# A minibinder along an exposed strand of a WD40 repeat protein

The binder covered an exposed beta strand and the neighbouring loops of a WD40 repeat domain-containing protein from Streptomyces. The target sequence may represent just one domain of that protein.

Target: MAIAEGLNVTMYDTDGVAQWATAPLPTAATDIACAQGGRLLAVALAGHVRCFMPTRREPVAIHIYGGAPDALTLSVDGRWAVCSTHLHSTLLWETHRTAAQPVECEGTSGRHAPAFSESGHRLAVPAERHLSLWAIGPRRPTRLAALPVCASALAWRPADGDILATAGSDHTVRLWRADTQGGRSGYSSLAAWHLTTPATSLAWTGRQLLAVTERGGRVTLLDINPDATRAPRGAGRAD

Starting minibinder, 73 residues: MKVYMSALLDEIDGKIYITGDVFDSDGKILAKIRNKGKILNALITSPDISAKELFDLLKFVFPDYEINPTIKS

A model of the two together, with the target as the first chain:
């Protein structure tokens, strides 16, 4: 677990013993992201991002793309970083290249973080009126789709990013499935559940359970079987 | 004009090797960066960035290095 404390970021083990720390940072960290199972750490600072491996105190990469980065996220493999600000577009860049021109994904609010699929091949970027989906591969990232949801929470189903769960401002949890029919990539609505209170977070447990946390702390588990298209038992849907 | 930078820092036998680029929002390279020990050499490759601008940028990011901007003639 990595914690920002003053001008340092420190990694602790499960017993709360410090295992590694950065050298002192020039400013306090504003955000932290981890990748590669904790082998890569990105730290957002005023004006730039520093990437570290916890085998040394100095950074392995430094990136400046203007403004103050916030909502910093890394792909699982650490190859890609994305950040957003209250005042600027969401920017996506390669962590391991010099002169990598960033991709400007959307104008954004800073309220909702972008999310990579576990494979690293998909990126979901919240925008003011929609959720923008991007393909990440060996070439420059490209926009795949715009989903008609104002998402306040999102979660990719583990592994290949074939299913995305979103919680919308309309109090609806929706599932979106990759549509590969006809050889084109896209996502279409698969299912929806209406909640009595807004969802605050979504999390997958394996590939068939979606945990929905609502305001007030209630947790509902949705049993998802996309191949059978059957609604999960209990919350918000008639059997 | 927005000025961007990306730098990689490799460690080999306890020594740090910095390779980086300073570029604009269109992807044009404005300067190239490498170090020799604690000296950070920055070769300016475009008139669109001044030595002062480059010095100020690099000194903020690399405060423990001596910044040496030079102009490609």
């Amino acid at each position: 677990m990595a914690i920002a404390e003053g001008l340092n970021v420190t990694m602790y083990d499960t017993d709360g013993v410090a295992q590694w720390a950065t050298a002192p940072l020039p400013t306090a960290a504003t955000d932290i992201a981890c990748a590669q199972g904790g082998r890569l750490l990105a730290v957002a600072l005023a004006g730039h991002v520093r990437c570290f491996m916890p085998t040394r105190r100095e950074p392995v990469a430094i990136h400046i793309y203007g403004g103050a980065p916030d909502a910093l996220t890394l792909s699982v493999d650490g190859r890609w970083a994305v950040c957003s600000t209250h005042l600027h577009s969401t920017l996506l860049w390669e962590t391991h290249r010099t002169a990598a021109q960033p991709v400007e994904c959307e104008g954004t609010s800073g309220r909702h973080a972008p999310a990579f699929s576990e494979s690293g091949h998909r990126l979901a970027v919240p925008a003011e009126r929609h959720l923008s989906l991007w393909a990440i591969g060996p070439r420059r990232p490209t926009r795949l789709a715009a989903l008609p949801v104002c998402a306040s929470a999102l979660a990719w189903r583990p592994a290949d990013g074939d299913i995305l769960a979103t919680a919308g401002s309309d109090h609806t949890v929706r599932l979106w499935r990759a549509d590969t029919q006809g050889g084109r990539s896209g996502y279409s609505s698969l299912a929806a559940w209406h909640l009595t209170t807004p969802a605050t977070s979504l999390a997958w447990t394996g590939r068939q359970l979606l945990a929905v946390t609502e305001r007030g702390g209630r947790v509902t588990l949705l049993d998802i079987n996309p191949d059978a298209t059957r609604a999960p038992r209990g919350a918000g849907r008639a059997d | 004009m927005k000025v961007y930078m990306s730098a990689l820092l490799d460690e080999i036998d306890g020594k740090i090797y910095i390779t980086g680029d300073v570029f604009d929002s269109d992807g044009k390279i404005l300067a190239k960066i490498r170090n020799k020990g604690k000296i950070l050499n920055a070769l300016i490759t475009s008139p669109d960035i001044s030595a002062k601008e480059l010095f100020d940028l690099l000194k903020f990011v690399f405060p423990d290095y001596e910044i040496n901007p030079t102009i490609k003639s």

Every structure and binding outcome described here was computed rather than measured.

At the start, the binder's first strand paired with the target's, with backbone hydrogen bonds from binder M5, A7 and L9 to target I64, I62 and V60, respectively. On one side of this shared sheet, binder L57, F60, V61 and F62, in and just after the first helix, covered target H48, I62 and I64. On the other, binder Y4, S6, L8, D21 and F23 met target H63, Y65 and the loop from H96 to P102.

## 1. L8N

Due to L8N, the predicted interaction was weakened. In the binder's first strand, L8 had rested against target H96 and T98. The asparagine design could not be placed reliably, so there were no new contacts to compare. A polar amide was probably a poor substitute for leucine's nonpolar surface against that loop. The starting design remained the current lead.

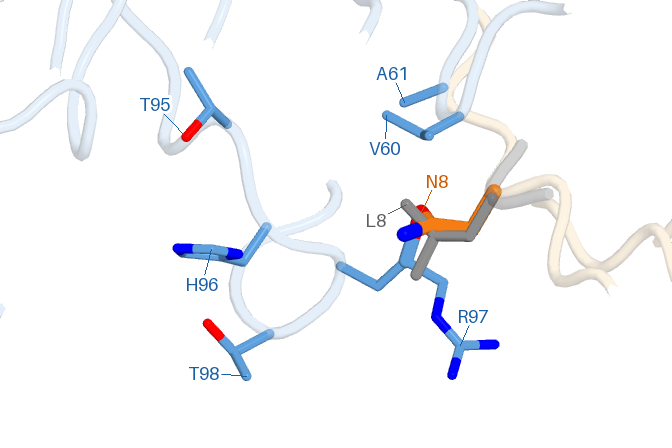
L8N near target H96 and T98, with the old side chain in gray, the new one in orange and target residues in blue. Each close-up shows one of several predicted models, with close polar atoms joined by dashes; the text counts only contacts that most of the models share.

## 2. L9D

The computed outcome of L9D for engagement of the target was a large loss. Binder L9 had lain against target P59, V60, A61 and I62, while its backbone bonded to R56 and V60. With aspartate, no dependable binding arrangement emerged. The likely cost was a charge on a nonpolar patch, right where the strands paired, and leucine was kept.

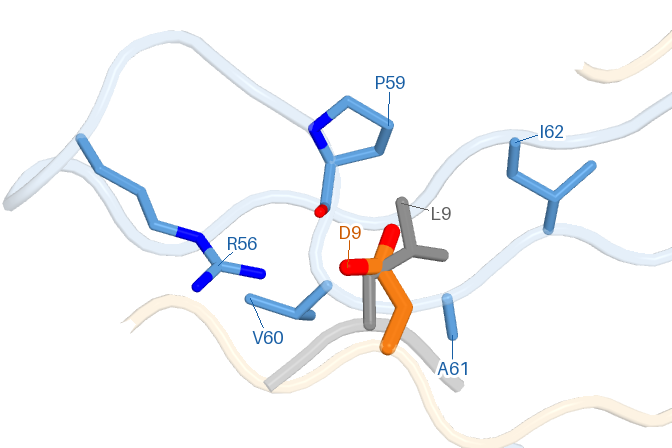
L9D laid onto the earlier design's pose, beside target R56, P59, V60, A61 and I62.

## 3. S6H and F60W

With S6H and F60W in place, the binder was predicted to underperform the current lead. Binder S6 had hydrogen-bonded to target H63 and Y65; histidine kept the bond to Y65 and reached the backbone of R97, T98 and A100. In the helix, tryptophan lay against target A46 and G47, whereas phenylalanine had met H48.

Binder F23 gained target P102, but binder D21 lost its hydrogen bonds to T98 and A99. The larger rings may have fitted less comfortably despite their new contacts, though neither could be blamed separately. Both were dropped.

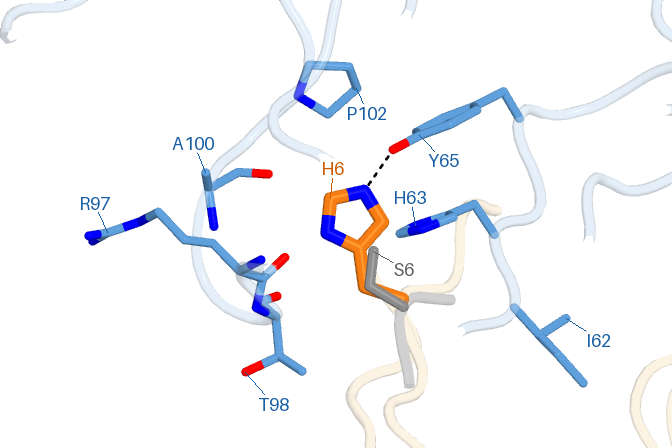
S6H among target H63, Y65, R97, T98 and A100.

## 4. D10E and F60M

Our calculations indicated that D10E with F60M was roughly neutral toward complex formation. Either acid at binder position 10, in the first strand, only grazed target R56. Methionine at position 60 exchanged target H48 for G47, while binder V61 picked up H48 and D21 lost its hydrogen bond to target T98. The contacts seemed to have been redistributed without net benefit, and the current lead stood.

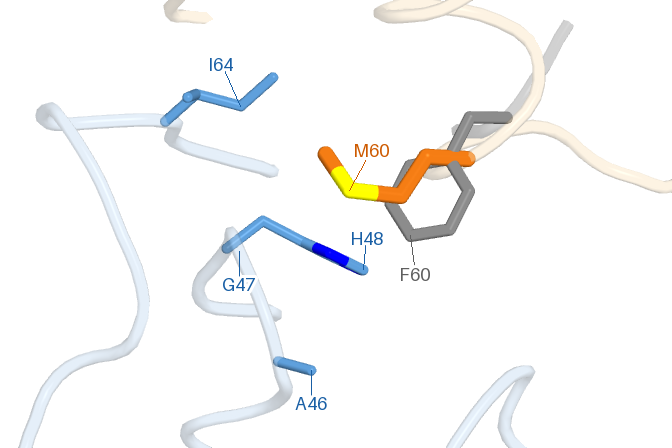
F60M beside target A46, G47, H48 and I64.

## 5. F60M and V61A

Due to F60M and V61A together, the modelled interaction was greatly reinforced. Binder M60 now touched target G47 and I64 instead of H48. A61 gave up valine's contact with target I62 and took on H48, retaining I64 and the backbone hydrogen bond to R50. Binder P63 also came against target P26.

A smaller side chain beside a flexible one plausibly let the end of the helix settle more closely. F60M had brought no gain alongside D10E, which suggested a role for alanine, but V61A was never tried alone. This design became the current lead.

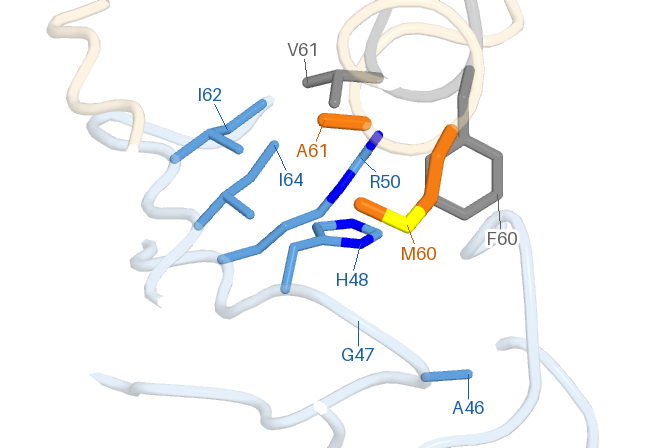
V61A and F60M with target G47, H48, R50, I62 and I64.

## 6. L8H and P63Q

For L8H with P63Q, the predicted outcome was a large loss of target engagement. Binder L8 had contacted target H96 and T98, and P63, in the loop after the helix, had contacted P26. Neither replacement held a consistent contact, and the binder sat differently. Both mutations made a nonpolar contact residue more polar, which echoed L8N, but their effects could not be separated. Neither was retained.

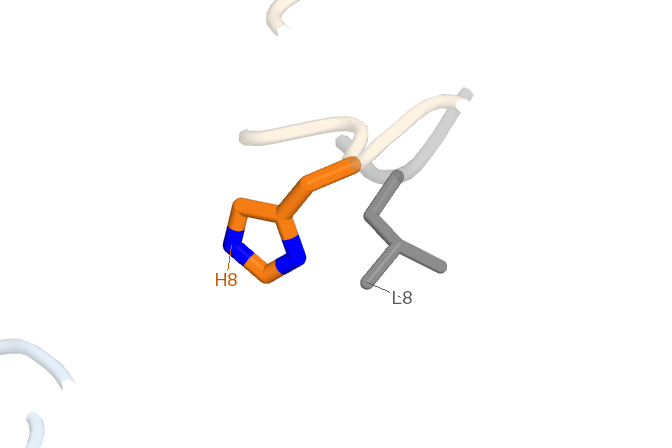
L8H, with the old binder laid onto the new pose and no target residue close enough to draw.

## 7. K2R

With K2R in place, the modelled binder appeared to match the current lead. Neither lysine nor arginine engaged the target steadily from this position near the binder's amino terminus. The swap preserved the positive charge and was not carried forward.

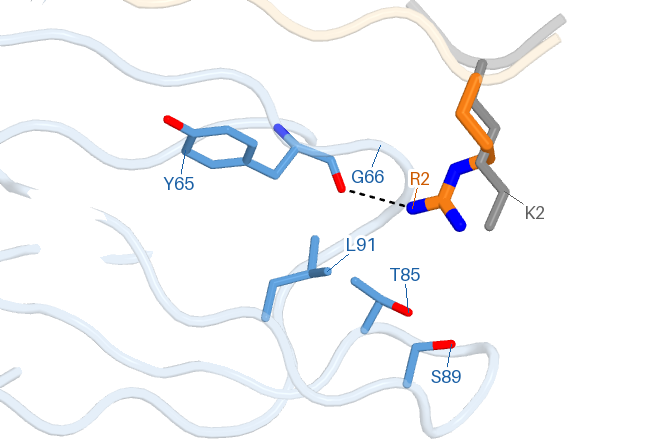
K2R with target Y65, G66, T85, S89 and L91.

## 8. E66K

The calculations indicated that E66K made little difference to complex formation. This position in the binder's fifth strand had no lasting target contact before or after, which probably explained why even a charge reversal was tolerated. The current lead kept its glutamate.

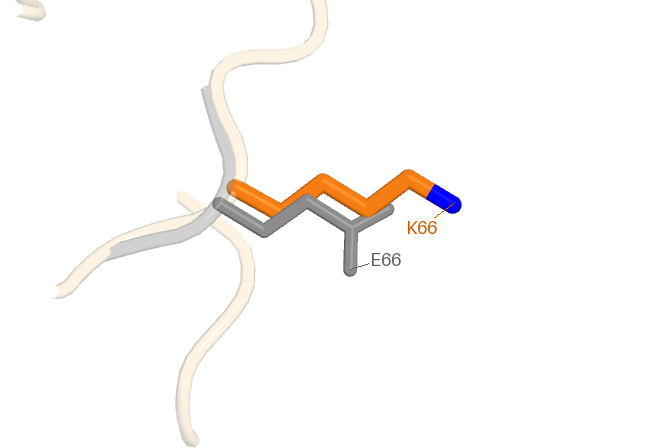
E66K, with no target residue near enough to show.

## 9. V3I

V3I left the predicted interaction essentially undisturbed. At the beginning of the binder's first strand, valine had only brushed target I64, and isoleucine made no persistent contact. The extra carbon apparently found nothing useful to cover, so the current lead was unchanged.

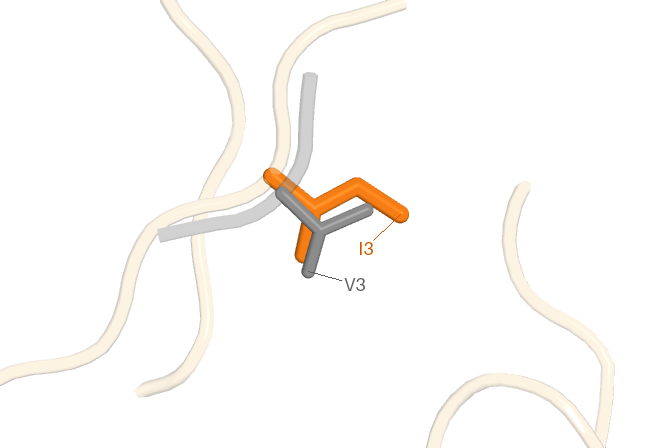
V3I, with no target residue within drawing distance.

## 10. G20M

The expected outcome of G20M for target engagement was a large loss. Glycine, in the binder's second strand, had made only glancing contact with target T98, and methionine found no stable partner. Binder D21 lost its hydrogen bond to T98, and A61 lost both H48 and I64 on the target. Those changes at the helix suggested that a long side chain had disturbed the binder's own packing or its seating. Glycine stayed.

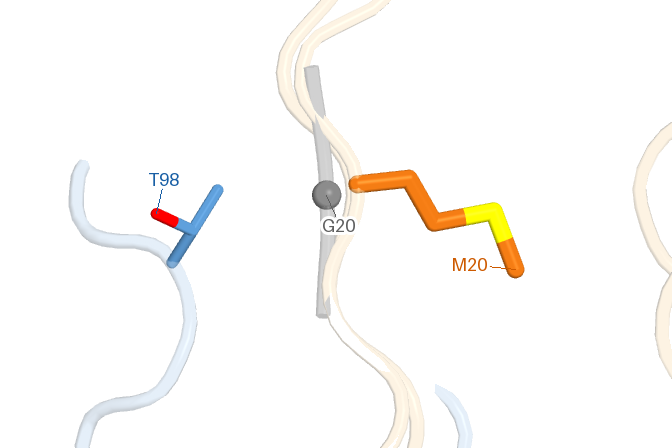
G20M near target T98.

## 11. F62M

With F62M in place, the binder was predicted to fall far short of the current lead. Binder F62, just past the helix, had leaned on target I62. Methionine did not sustain that contact, and binder S6 also lost its packing against target T98. Hydrophobicity alone seemed insufficient here; the rigid, flat ring probably supplied a shape that a flexible chain could not. The mutation was discarded.

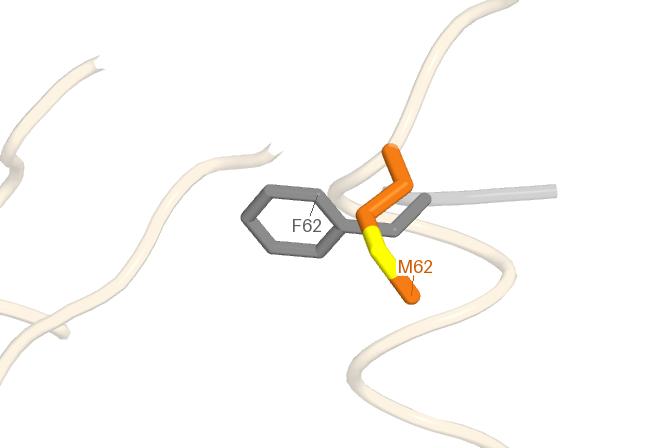
F62M, with the old binder overlaid on the new pose and no target residue close enough to draw.

## 12. F23H and F62L

Our calculations indicated that F23H with F62L strongly disfavored complex formation. In the current lead, F23 of the second strand had covered target Y65, A99 and A100, while F62 had met I62. The double mutant had no reliable placement. A smaller, more polar ring and a nonaromatic leucine may have weakened packing on both sides of the sheet, although either could have caused most of the loss. Both phenylalanines were kept.

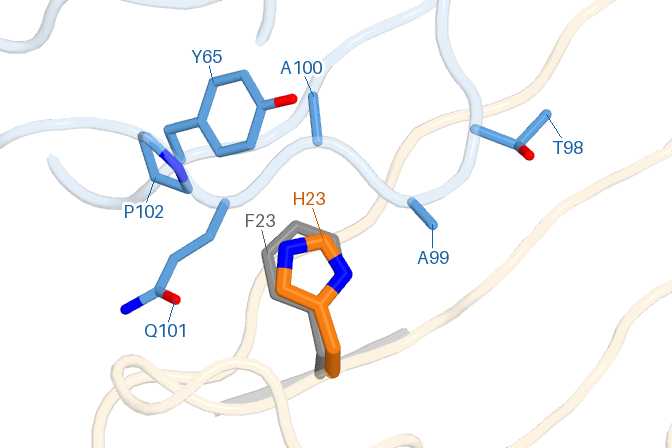
F23H beside target Y65, A99, A100 and Q101.

## 13. A7M and I16Y

Due to A7M and I16Y, the computed interaction was undermined. Binder M7 preserved the backbone bond to target I62 and added packing against I62 and I64. In the second strand, Y16 lay against target R56 and E58, where isoleucine had scarcely reached R56.

Binder Y4 gained a hydrogen bond to target E104, and L8 and F23 gained target A61 and Q101, respectively. However, binder M5 lost I62, and D21 lost its bond to T98 and its packing against A99. The new methionine may have competed with M5, but the paired mutations left the cause uncertain. Neither was adopted.

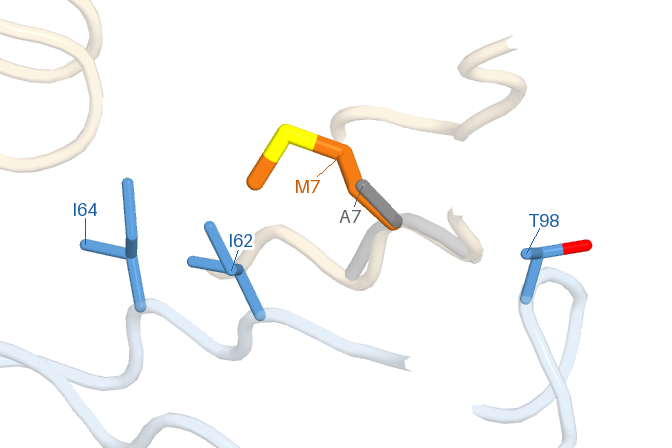
A7M with target I62, I64 and T98.

## 14. D21N

The predicted outcome of D21N for engagement of the target was an improvement. Aspartate, in the binder's second strand, had hydrogen-bonded to target T98 and rested against A99; asparagine only skimmed A99. Binder Y4 gained a hydrogen bond to target E104, M5 gained H63 and S6 gained A99. Meanwhile, S6 lost its bond to target Y65 and its packing against T98, and F23 lost Y65.

These exchanges did not clearly explain the gain. Possibly a neutral amide was cheaper than a carboxylate to shield from water beside the loop. This design became the current lead.

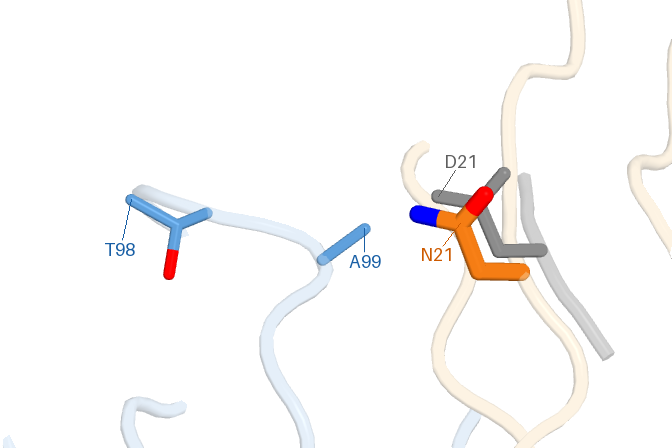
D21N beside target T98 and A99.

## 15. T45V

With T45V in place, the binder was expected to perform about as well as the current lead. Replacing a hydroxyl with a methyl in this binder loop changed polarity at nearly constant size, and neither residue held onto the target. Threonine was retained.

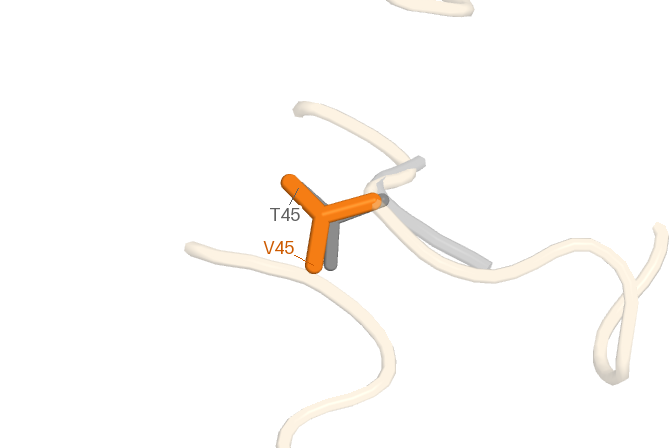
T45V, with no target residue near enough to appear.

## 16. F62H

The calculations indicated that F62H strongly disfavored binding. Phenylalanine had packed against target I62, whereas the histidine design could not be positioned with confidence. Histidine preserved a flat ring, but a smaller and more polar one. Taken with F62M, this suggested that the position needed both the shape and the nonpolar character of phenylalanine. The current lead stood.

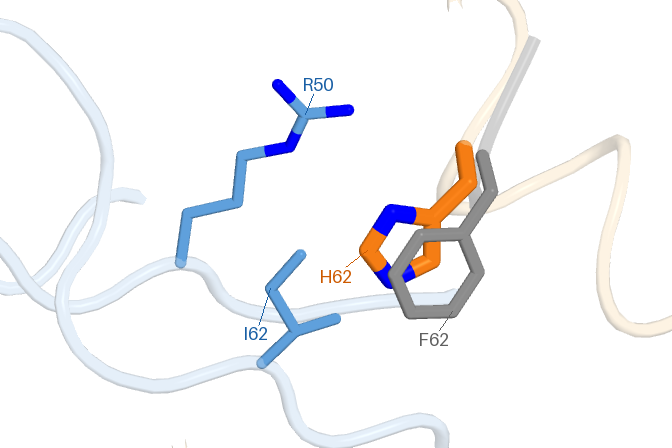
F62H near target R50 and I62.

## 17. K15E

After K15E, the modelled interaction was about the same. Neither lysine nor glutamate made a steady target contact from this site in the binder's second strand, so the reversed charge presumably faced solvent. The mutation was not taken up.

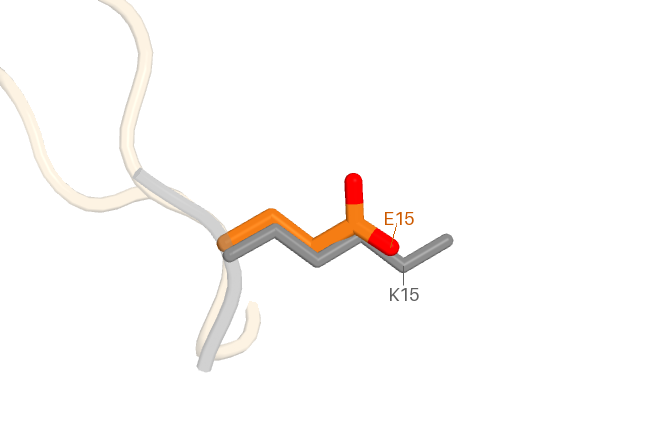
K15E, with no target residue close enough to include.

## The final design and what the target favors

The best design was the fourteenth, carrying D21N, F60M and V61A. It was predicted to bind far better than the start, with a confidently modelled interface.

Final sequence: MKVYMSALLDEIDGKIYITGNVFDSDGKILAKIRNKGKILNALITSPDISAKELFDLLKMAFPDYEINPTIKS

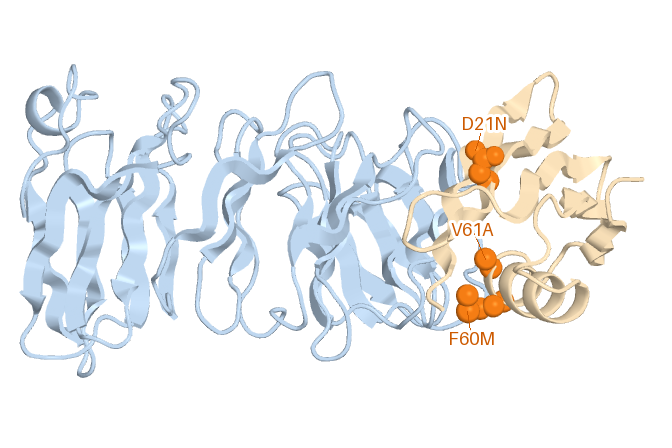
The whole final complex, with the target in pale blue, the binder in pale orange and side chains that differ from the start as orange spheres.

The predictions favored a binder strand paired through M5, A7 and L9 with target I64, I62 and V60, with leucine at both binder positions 8 and 9. Around the target's H96 to P102 loop, they favored a neutral asparagine over aspartate at binder position 21. The best design also retained aromatic Y4 and F23 and a small hydrogen-bonding S6 there, although none of those three was tested alone.

On the other side of the sheet, the predictions favored flexible M60 together with small A61 against target G47, H48 and I64, and phenylalanine at binder position 62 against target I62. Binder L57 and P63 completed that nonpolar surface.

They argued against polar or charged replacements at binder positions 8 and 9, methionine in place of G20, and every tested substitute for F62. Paired enlargements at positions 6 and 60, or 7 and 16, added contacts yet lowered predicted binding, while mutations at positions with little or no target contact left it about the same.